A site that combines an exposed β-strand edge with a partly hydrophobic helix poses a double chemical problem: a binder must satisfy backbone hydrogen bonds while covering nonpolar side chains set among charged ones. The target here was endo alpha-1,4 polygalactosaminidase from Nocardioidaceae, and the binder was a 79-residue minibinder.

Target sequence: MDDPLCAGRFRRVELDNLDSWDRSRRLITRADNRAFAKILTRRGHAAGLAVAQKNWAELATVGPELGFDFVVAEECGRYRECGAYAAAYGDRVLVAEYRRKDFRRACTRWGDRLSIVLRDRAVSVDGVNRRC

Starting binder: MRKYKAKIGFPNGVYVKIYDEDIEKFIDAAAELLKAAFKFFGFSEELLEKVLKEIKEYWKNPKKYEFKSDDFYVRFYRD

The two are predicted to dock like this:
């Protein structure tokens, strides 16, 4: 998730791949990713930066408690997860969709509340870049 | 205004991206996140001091910077 989606919130820290322990069958993530996230949000704030959670809808209910200021949610329209993010973060949800049908559905349901863009997956300069 | 970006990856698969327009604040943020991560993972203090010295010199030639080991990596970019 790069510059065009977050242009108005450039100064920030993003924590990504937070669900890595789940995909790794927990062999490479012995450390508690929640505890690590809390340490990083604290240090990002001490450095004067906003800190974003990237994806992981299951974490959304505790994300603000861990210190995240907003979420960057890829394909929450596609996977019907935007409600979970919105319940935890209100309108502080930035959504990127990569398929036109998912984008249209997300805009219909969430376009008045959330910031939603349609991009190509490479997020290229010449690729699609449309907001609701 | 110049835009500075960093990506820092850790052994648990988590990675951090840092975005700032102030090079001194950008470097300070990277340093603080690395210090916290090194303490969390128990990485070598000698390695931390080496990497911190290298990133603090970034302001002198802010094109790109990369460090990579078996445990973690750091990459700096500039627009």
């Amino acid at each position: 998730m790069d510059d065009p989606l977050c242009a108005g919130r450039f100064r920030r820290v993003e924590l990504d791949n937070l669900d890595s322990w789940d995909r790794s069958r927990r062999l490479i993530t012995r450390a508690d990713n929640r505890a690590f996230a809390k340490i990083l949000t604290r240090r990002g704030h001490a450095a004067g930066l906003a800190v974003a959670q990237k994806n992981w809808a299951e974490l959304a209910t505790v994300g603000p408690e861990l210190g995240f200021d907003f979420v960057v949610a890829e394909e929450c329209g596609r996977y019907r997860e935007c409600g979970a993010y919105a319940a935890a973060y209100g309108d502080r949800v930035l959504v990127a969709e990569y398929r036109r049908k998912d984008f249209r559905r997300a805009c219909t349901r969430w376009g008045d509340r959330l910031s939603i863009v349609l991009r190509d997956r490479a997020v290229s300069v010449d690729g699609v870049n449309r907001r609701c | 205004m110049r835009k500075y970006k960093a990506k820092i990856g850790f052994p648990n698969g988590v990675y951090v991206k840092i975005y700032d327009e102030d090079i001194e604040k950008f470097i300070d943020a990277a340093a603080e996140l690395l210090k916290a991560a090194f303490k969390f993972f128990g990485f070598s203090e000698e390695l931390l001091e080496k990497v911190l010295k290298e990133i603090k010199e970034y302001w002198k030639n802010p094109k790109k910077y990369e460090f990579k080991s078996d445990d973690f990596y750091v990459r700096f970019y500039r627009d």

All structures and binding outcomes described here were predicted, not measured.

In the starting model, the binder's second strand paired with the target strand running from Arg12 to Asp16, and its first helix lay against target Phe36, Ile39, Leu40 and Arg43. A script chose the edits, all in the binder. Each variant was built from and compared with the template, meaning the best design so far.

## Variant 1: Ala36Val/Phe40Tyr

Ala36Val/Phe40Tyr left predicted binding about the same, and the template was kept. In the binder's first helix, Val36 reached target Ile39 as well as Arg43. Tyr40 preserved the ring's contacts with target Phe36 and Ile39 and added a hydrogen bond to the backbone of target Asp32. These additions brought no evident benefit.

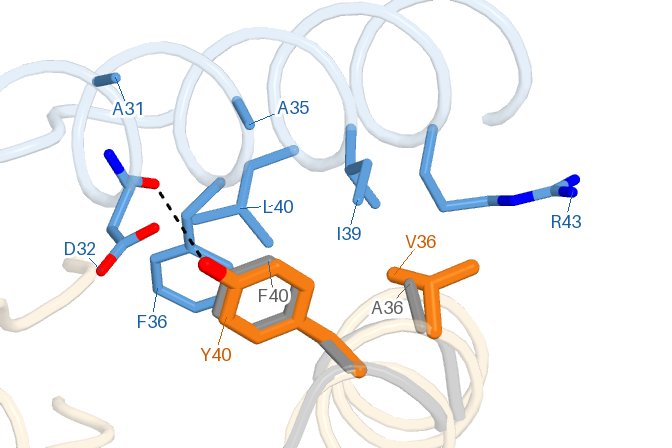
Phe40Tyr and Ala36Val, with old side chains in gray, new ones in orange, and target residues including Asp32, Phe36, Ile39 and Arg43 in blue. Only one of the repeated predictions is pictured each time, with dashes for its possible hydrogen bonds; the text counts only contacts that most of the models share.

## Variant 2: Lys35Glu/Phe41Tyr

Lys35Glu/Phe41Tyr came out level in the prediction and was not adopted. On the same helix, Lys35 had only grazed target Arg43, whereas glutamate formed a salt bridge with it. Tyr41 rested against target Phe36 as phenylalanine had. Surface salt bridges often barely repay the cost of displacing water, which may explain the tie.

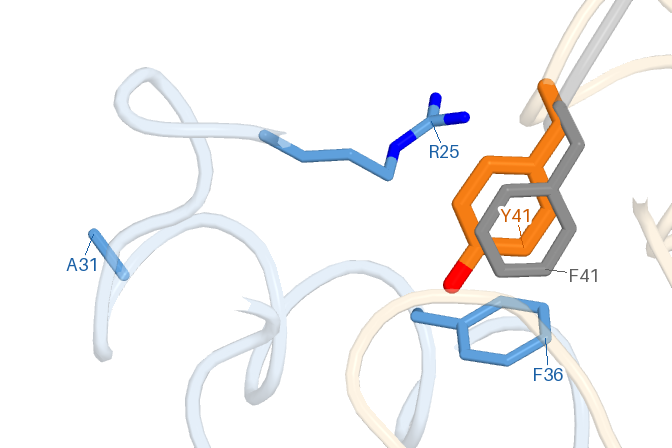
Phe41Tyr beside target Arg25, Ala31 and Phe36.

## Variant 3: Val14Asn/Phe40Asn

Val14Asn/Phe40Asn was predicted to impair binding severely. In the pairing strand, Val14 had touched target Leu18 and Phe36; asparagine met Leu15 and Asn17 instead. Binder Asn12 and Gly13 lost their backbone hydrogen bonds to target Ser20 and Asn17. Asn40 still lay against target Phe36 and Ile39. Polar amides probably suited this hydrophobic patch poorly, though neither edit was tested alone.

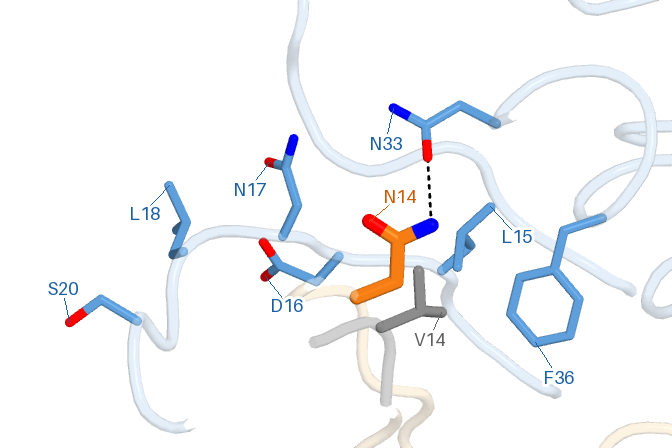
Val14Asn among target Leu15, Asn17, Leu18 and Phe36.

## Variant 4: Asn12Ile/Ile18Gln

Asn12Ile/Ile18Gln came out far behind in the prediction. Loop residue Asn12 had hydrogen-bonded to target Ser20 and Asn33, while strand residue Ile18 only brushed target Arg12, Val13 and Leu49. The variant could not be placed reliably on the target, so its contacts were unknown. Either removing the loop's amide or making the strand more polar could have been responsible.

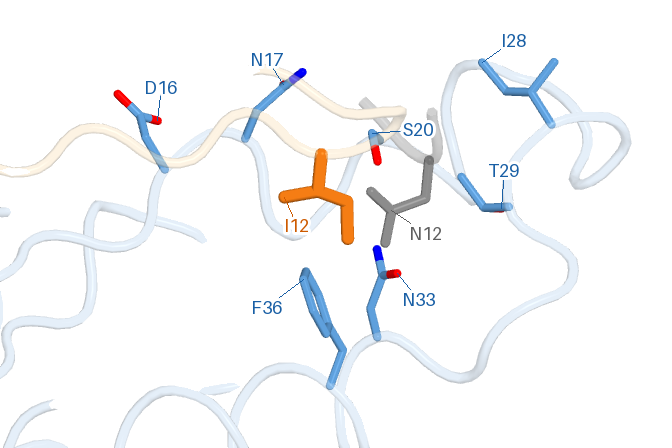
Asn12Ile, laid onto the template's pose, near target Ser20, Ile28 and Asn33.

## Variant 5: Ile18Asn/Glu21Ala

Ile18Asn/Glu21Ala was predicted to impair binding greatly. Alanine removed a loop side chain that had lain against target Phe10, and again no dependable binding geometry emerged. Both variants with a polar residue at binder position 18 had now fared badly. Isoleucine may have supported the strand or fold despite its light target contact, but the accompanying edits left this uncertain.

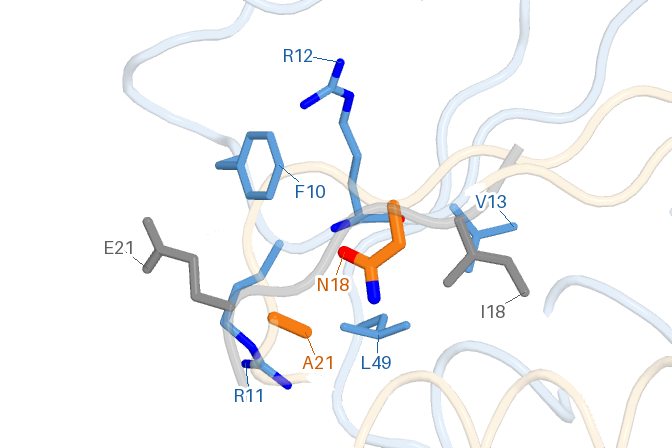
Ile18Asn and Glu21Ala, laid onto the template's pose, near target Phe10, Arg11, Val13 and Leu49.

## Variant 6: Phe10Lys/Leu33Ile

With Phe10Lys/Leu33Ile, the design fell far behind in the prediction. In the binder's first strand, Phe10 had leaned on target Phe36, whereas lysine found no stable partner. Helix residue Leu33 had spanned target Val13, Leu40 and Arg43, but isoleucine reached only Leu40. Binder Asn12 also lost its hydrogen bonds to the target. Both edits thinned the hydrophobic contact, a likely cause of the decline.

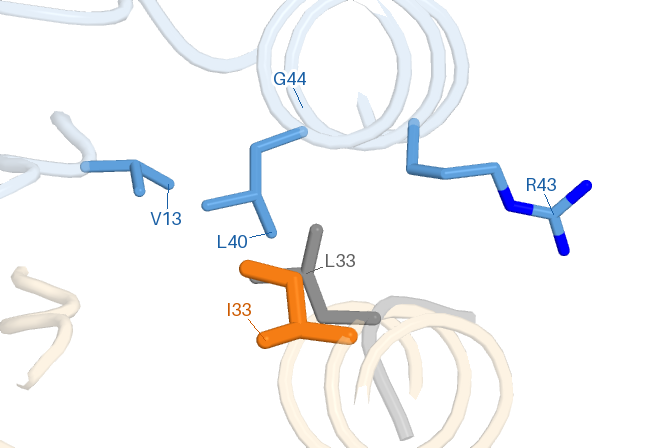
Leu33Ile facing target Val13, Leu40 and Arg43.

## Variant 7: Asn12Thr/Tyr19Phe

Asn12Thr/Tyr19Phe made little difference to predicted binding, so the template stood. In the loop, Thr12 kept the backbone hydrogen bond to target Ser20 and exchanged the bond to Asn33 for contact with Ile28. In the strand, Phe19 retained tyrosine's contacts with target Phe10, Arg12 and Glu14, suggesting that the hydroxyl was dispensable.

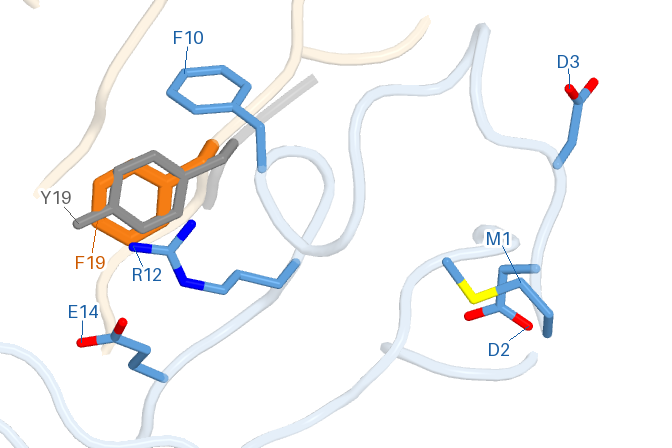
Tyr19Phe beside target Phe10, Arg12 and Glu14.

## Variant 8: Lys3Arg/Lys25Gln

Lys3Arg/Lys25Gln was predicted to improve binding and became the template. Loop residue Arg3 touched target Phe10 as lysine had. In the first helix, Lys25 had held a positive charge near target Arg11; neutral glutamine settled against target Leu49 instead, and binder Ile18 gained contact with target Val13. Relief of charge repulsion was a plausible explanation, although Arg3 may also have contributed.

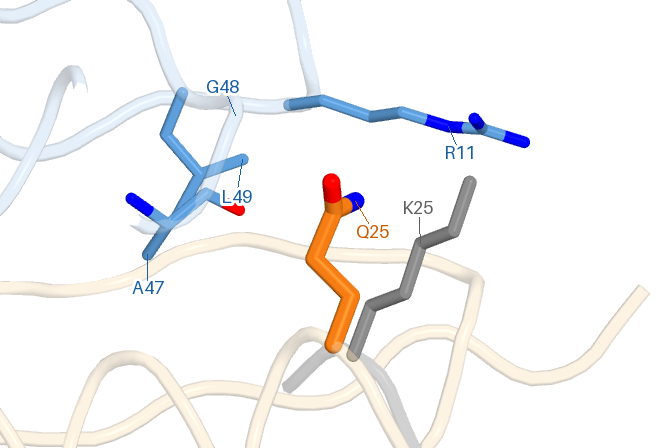
Lys25Gln near target Arg11, Ala47, Gly48 and Leu49.

## Variant 9: Lys5Tyr/Phe10Trp

Lys5Tyr/Phe10Trp came out even with the new template in the prediction and was set aside. In the first strand, Tyr5 kept contact with target Phe10 but gave up lysine's salt bridge to target Asp2. Trp10 covered target Phe36 and extended to Leu40. A larger aromatic ring thus appeared to fit, without net gain for the pair.

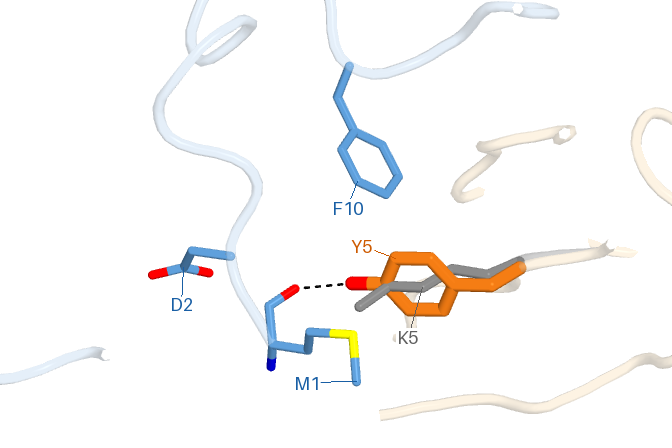
Lys5Tyr beside target Met1, Asp2 and Phe10.

## Variant 10: Tyr15Leu/Leu33Val

Tyr15Leu/Leu33Val was predicted to impair binding. Leu15 maintained backbone pairing with target Asp16 but lost tyrosine's other contacts with Asp16 and Asn17. The shorter Val33 withdrew from target Val13 and Arg43 and scarcely reached Leu40. Binder Arg3, Lys5 and Tyr19 also parted from target Phe10. As in variant 6, a β-branched residue seemed unable to fill leucine's place at position 33.

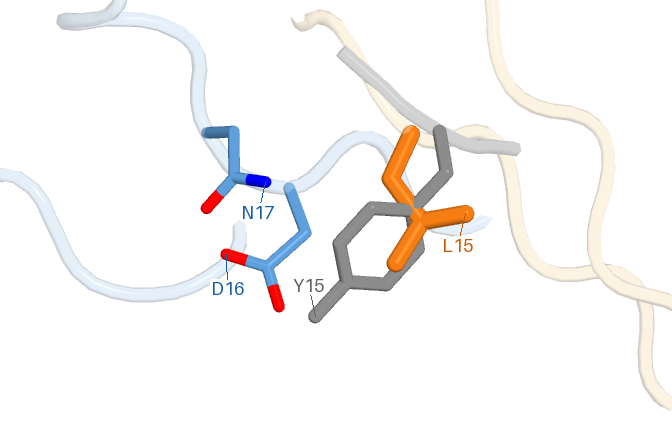
Tyr15Leu beside target Asp16 and Asn17.

## Variant 11: Phe10Leu/Tyr19Val

The prediction put Phe10Leu/Tyr19Val far behind the template. Leu10 still touched target Phe36. Val19 remained paired with target Arg12 but no longer reached target Phe10 or Glu14, and binder Arg3 and Lys5 lost target Phe10 too. Replacing broad rings with smaller aliphatic groups probably left hydrophobic surface uncovered, though the share of each edit was unknown.

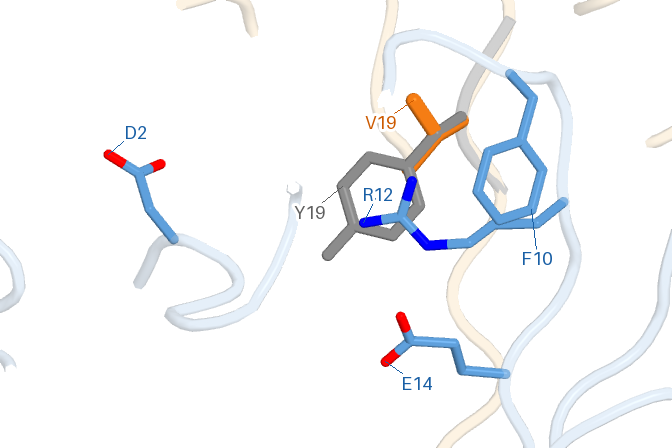
Tyr19Val near target Phe10, Arg12 and Glu14.

## Variant 12: Phe10Leu/Asp20Trp

Phe10Leu/Asp20Trp was predicted to impair binding sharply. Leu10 again met target Phe36. At the end of the pairing strand, Trp20 replaced aspartate's salt bridge to target Arg11 with packing against Arg11 and Leu49. Binder Gln25 lost target Leu49, and binder Lys5 and Tyr19 lost target Phe10. The bulky indole may have crowded its neighbours, but Phe10Leu, shared with variant 11, was also suspect.

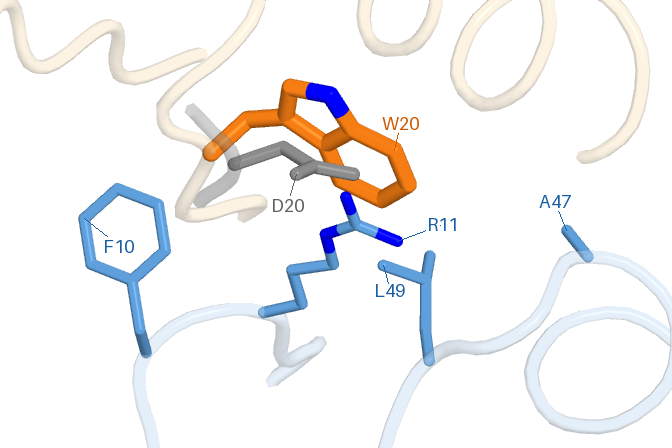
Asp20Trp beside target Phe10, Arg11 and Leu49.

## Variant 13: Tyr15Ile/Glu21Asp

Tyr15Ile/Glu21Asp came out ahead in the prediction and became the template. Like leucine earlier, Ile15 kept only the backbone pairing with target Asp16. Loop residue Asp21 retained glutamate's salt bridge to target Arg11 and lay against that arginine rather than target Phe10. Binder Gln25 gained a hydrogen bond to the backbone of target Gly48.

Binder Lys17 also formed a salt bridge to target Asp16, but it had done so in variants 10 and 12, so that bridge alone did not explain the gain. Isoleucine's preference for β-strands, or a better fit of the shorter acid, may have helped.

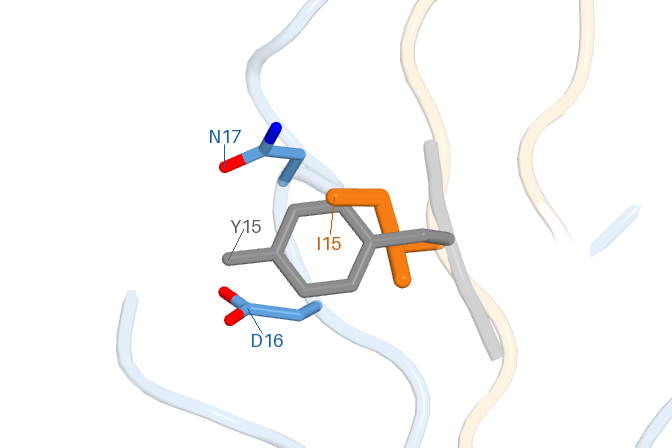
Tyr15Ile beside target Asp16 and Asn17.

## Variant 14: Val14Met/Tyr19Phe

Val14Met/Tyr19Phe left predicted binding essentially unchanged and was not carried forward. Met14 kept valine's contact with target Phe36 and added Leu15 and Leu18. Phe19 held target Phe10 and Arg12 but lost Glu14. Set beside variant 3, this suggested that nonpolar character mattered more than exact size at binder position 14.

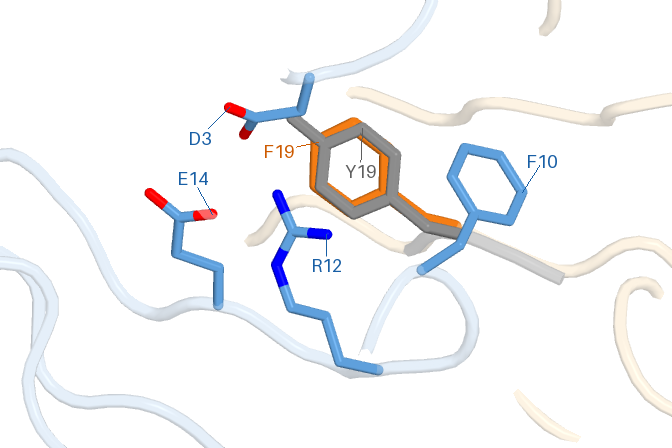
Tyr19Phe near target Asp3, Phe10, Arg12 and Glu14.

## Variant 15: Tyr19Phe/Ala29Val

Tyr19Phe/Ala29Val came out behind in the prediction. Helix residue Ala29 had only skimmed target Ala47 and Leu49, and valine pressed against both. However, binder Gln25 lost its hydrogen bonds to the backbone of target Ala47 and Gly48, binder Val16 left target Leu15, and Phe19 left target Phe10. Since Tyr19Phe had been tolerated in other pairs, crowding by valine was the likelier cause.

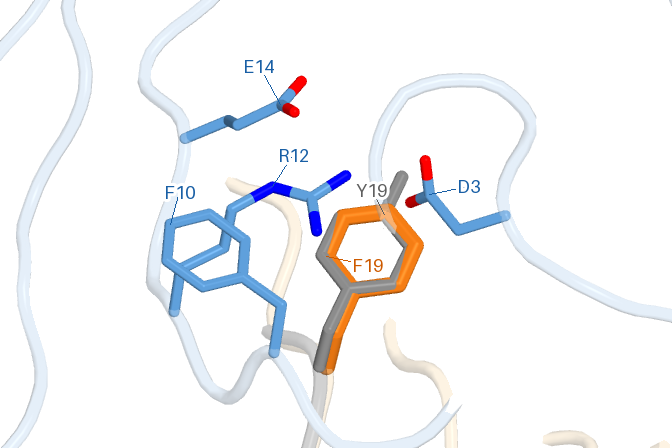
Tyr19Phe with target Phe10, Arg12 and Glu14.

## Variant 16: Lys17Asn/Gln25Trp

Lys17Asn/Gln25Trp was predicted to impair binding severely. Asn17 kept backbone pairing with target Glu14 and removed a like charge near target Lys54, but forfeited the salt bridge to target Asp16. Trp25 lay against target Arg11, Ala47 and Gly48 without glutamine's hydrogen bonds. The salt bridge to target Arg11 passed from binder Asp21 to Asp20. Added bulk apparently could not replace the lost polar interactions.

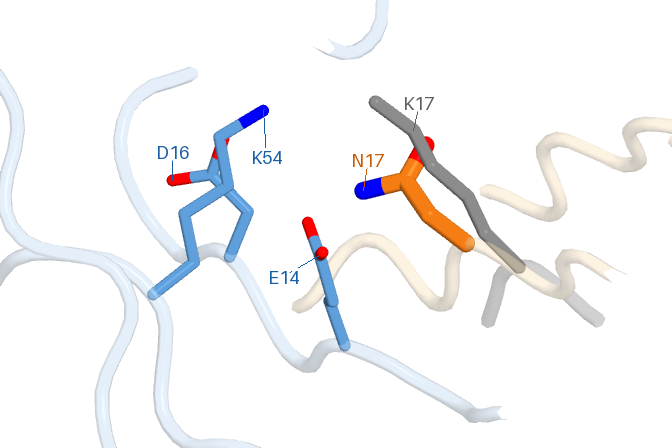
Lys17Asn among target Glu14, Asp16 and Lys54.

## Variant 17: Tyr19Phe/Ala37Ser

Tyr19Phe/Ala37Ser came out about level in the prediction, leaving the template in place. Phe19 reproduced tyrosine's contacts, and helix residue Ser37 touched target Phe36 as alanine had. Binder Gln25 lost its hydrogen bonds to target Ala47 and Gly48 here too, so their loss alone probably did not account for variants 15 and 16.

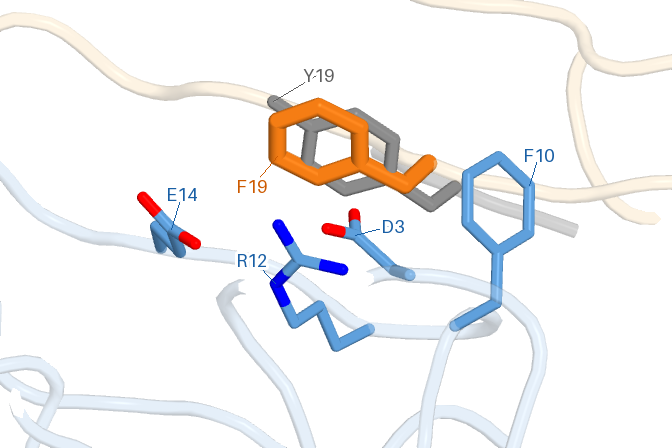
Tyr19Phe alongside target Asp3, Phe10, Arg12 and Glu14.

## What the target favored

The best design overall was variant 13, which carried Lys3Arg/Tyr15Ile/Glu21Asp/Lys25Gln. It came out ahead of the starting binder in the prediction, with a confidently modelled interface.

Final binder: MRRYKAKIGFPNGVIVKIYDDDIEQFIDAAAELLKAAFKFFGFSEELLEKVLKEIKEYWKNPKKYEFKSDDFYVRFYRD

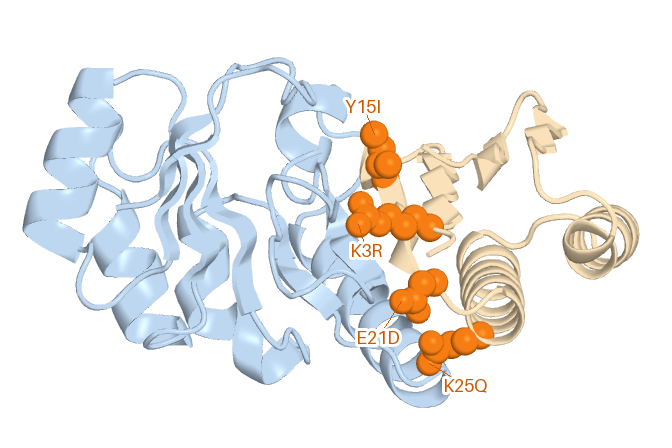
The whole final complex, with the target in pale blue, the binder in pale orange and the side chains that differ from the start as orange spheres.

The predictions favored a strand that paired binder positions 15, 17 and 19 with target Asp16, Glu14 and Arg12. Isoleucine suited position 15, lysine at 17 reached target Asp16, and either tyrosine or phenylalanine at 19 could cover target Phe10. Around target Phe36, they favored aromatic residues at binder positions 10, 40 and 41, a nonpolar residue at 14 and a small one at 37. Binder Leu33 linked the target's strand and helix.

At the rim, the preferred design placed Arg3 by target Asp2, Glu32 by target Arg43, and a small polar residue at 12 by target Ser20. Near target Arg11, it offered an acid at 21 and neutral glutamine at 25.

Because edits came in pairs, the cautions remained inferences. The predictions disfavored variants with polar amides at binder positions 14, 18 or 40, loss of the rings at 10 or 19, β-branching at 33, or extra bulk at 20, 25 or 29. Matching the site's charge and shape appeared to matter more than adding contacts.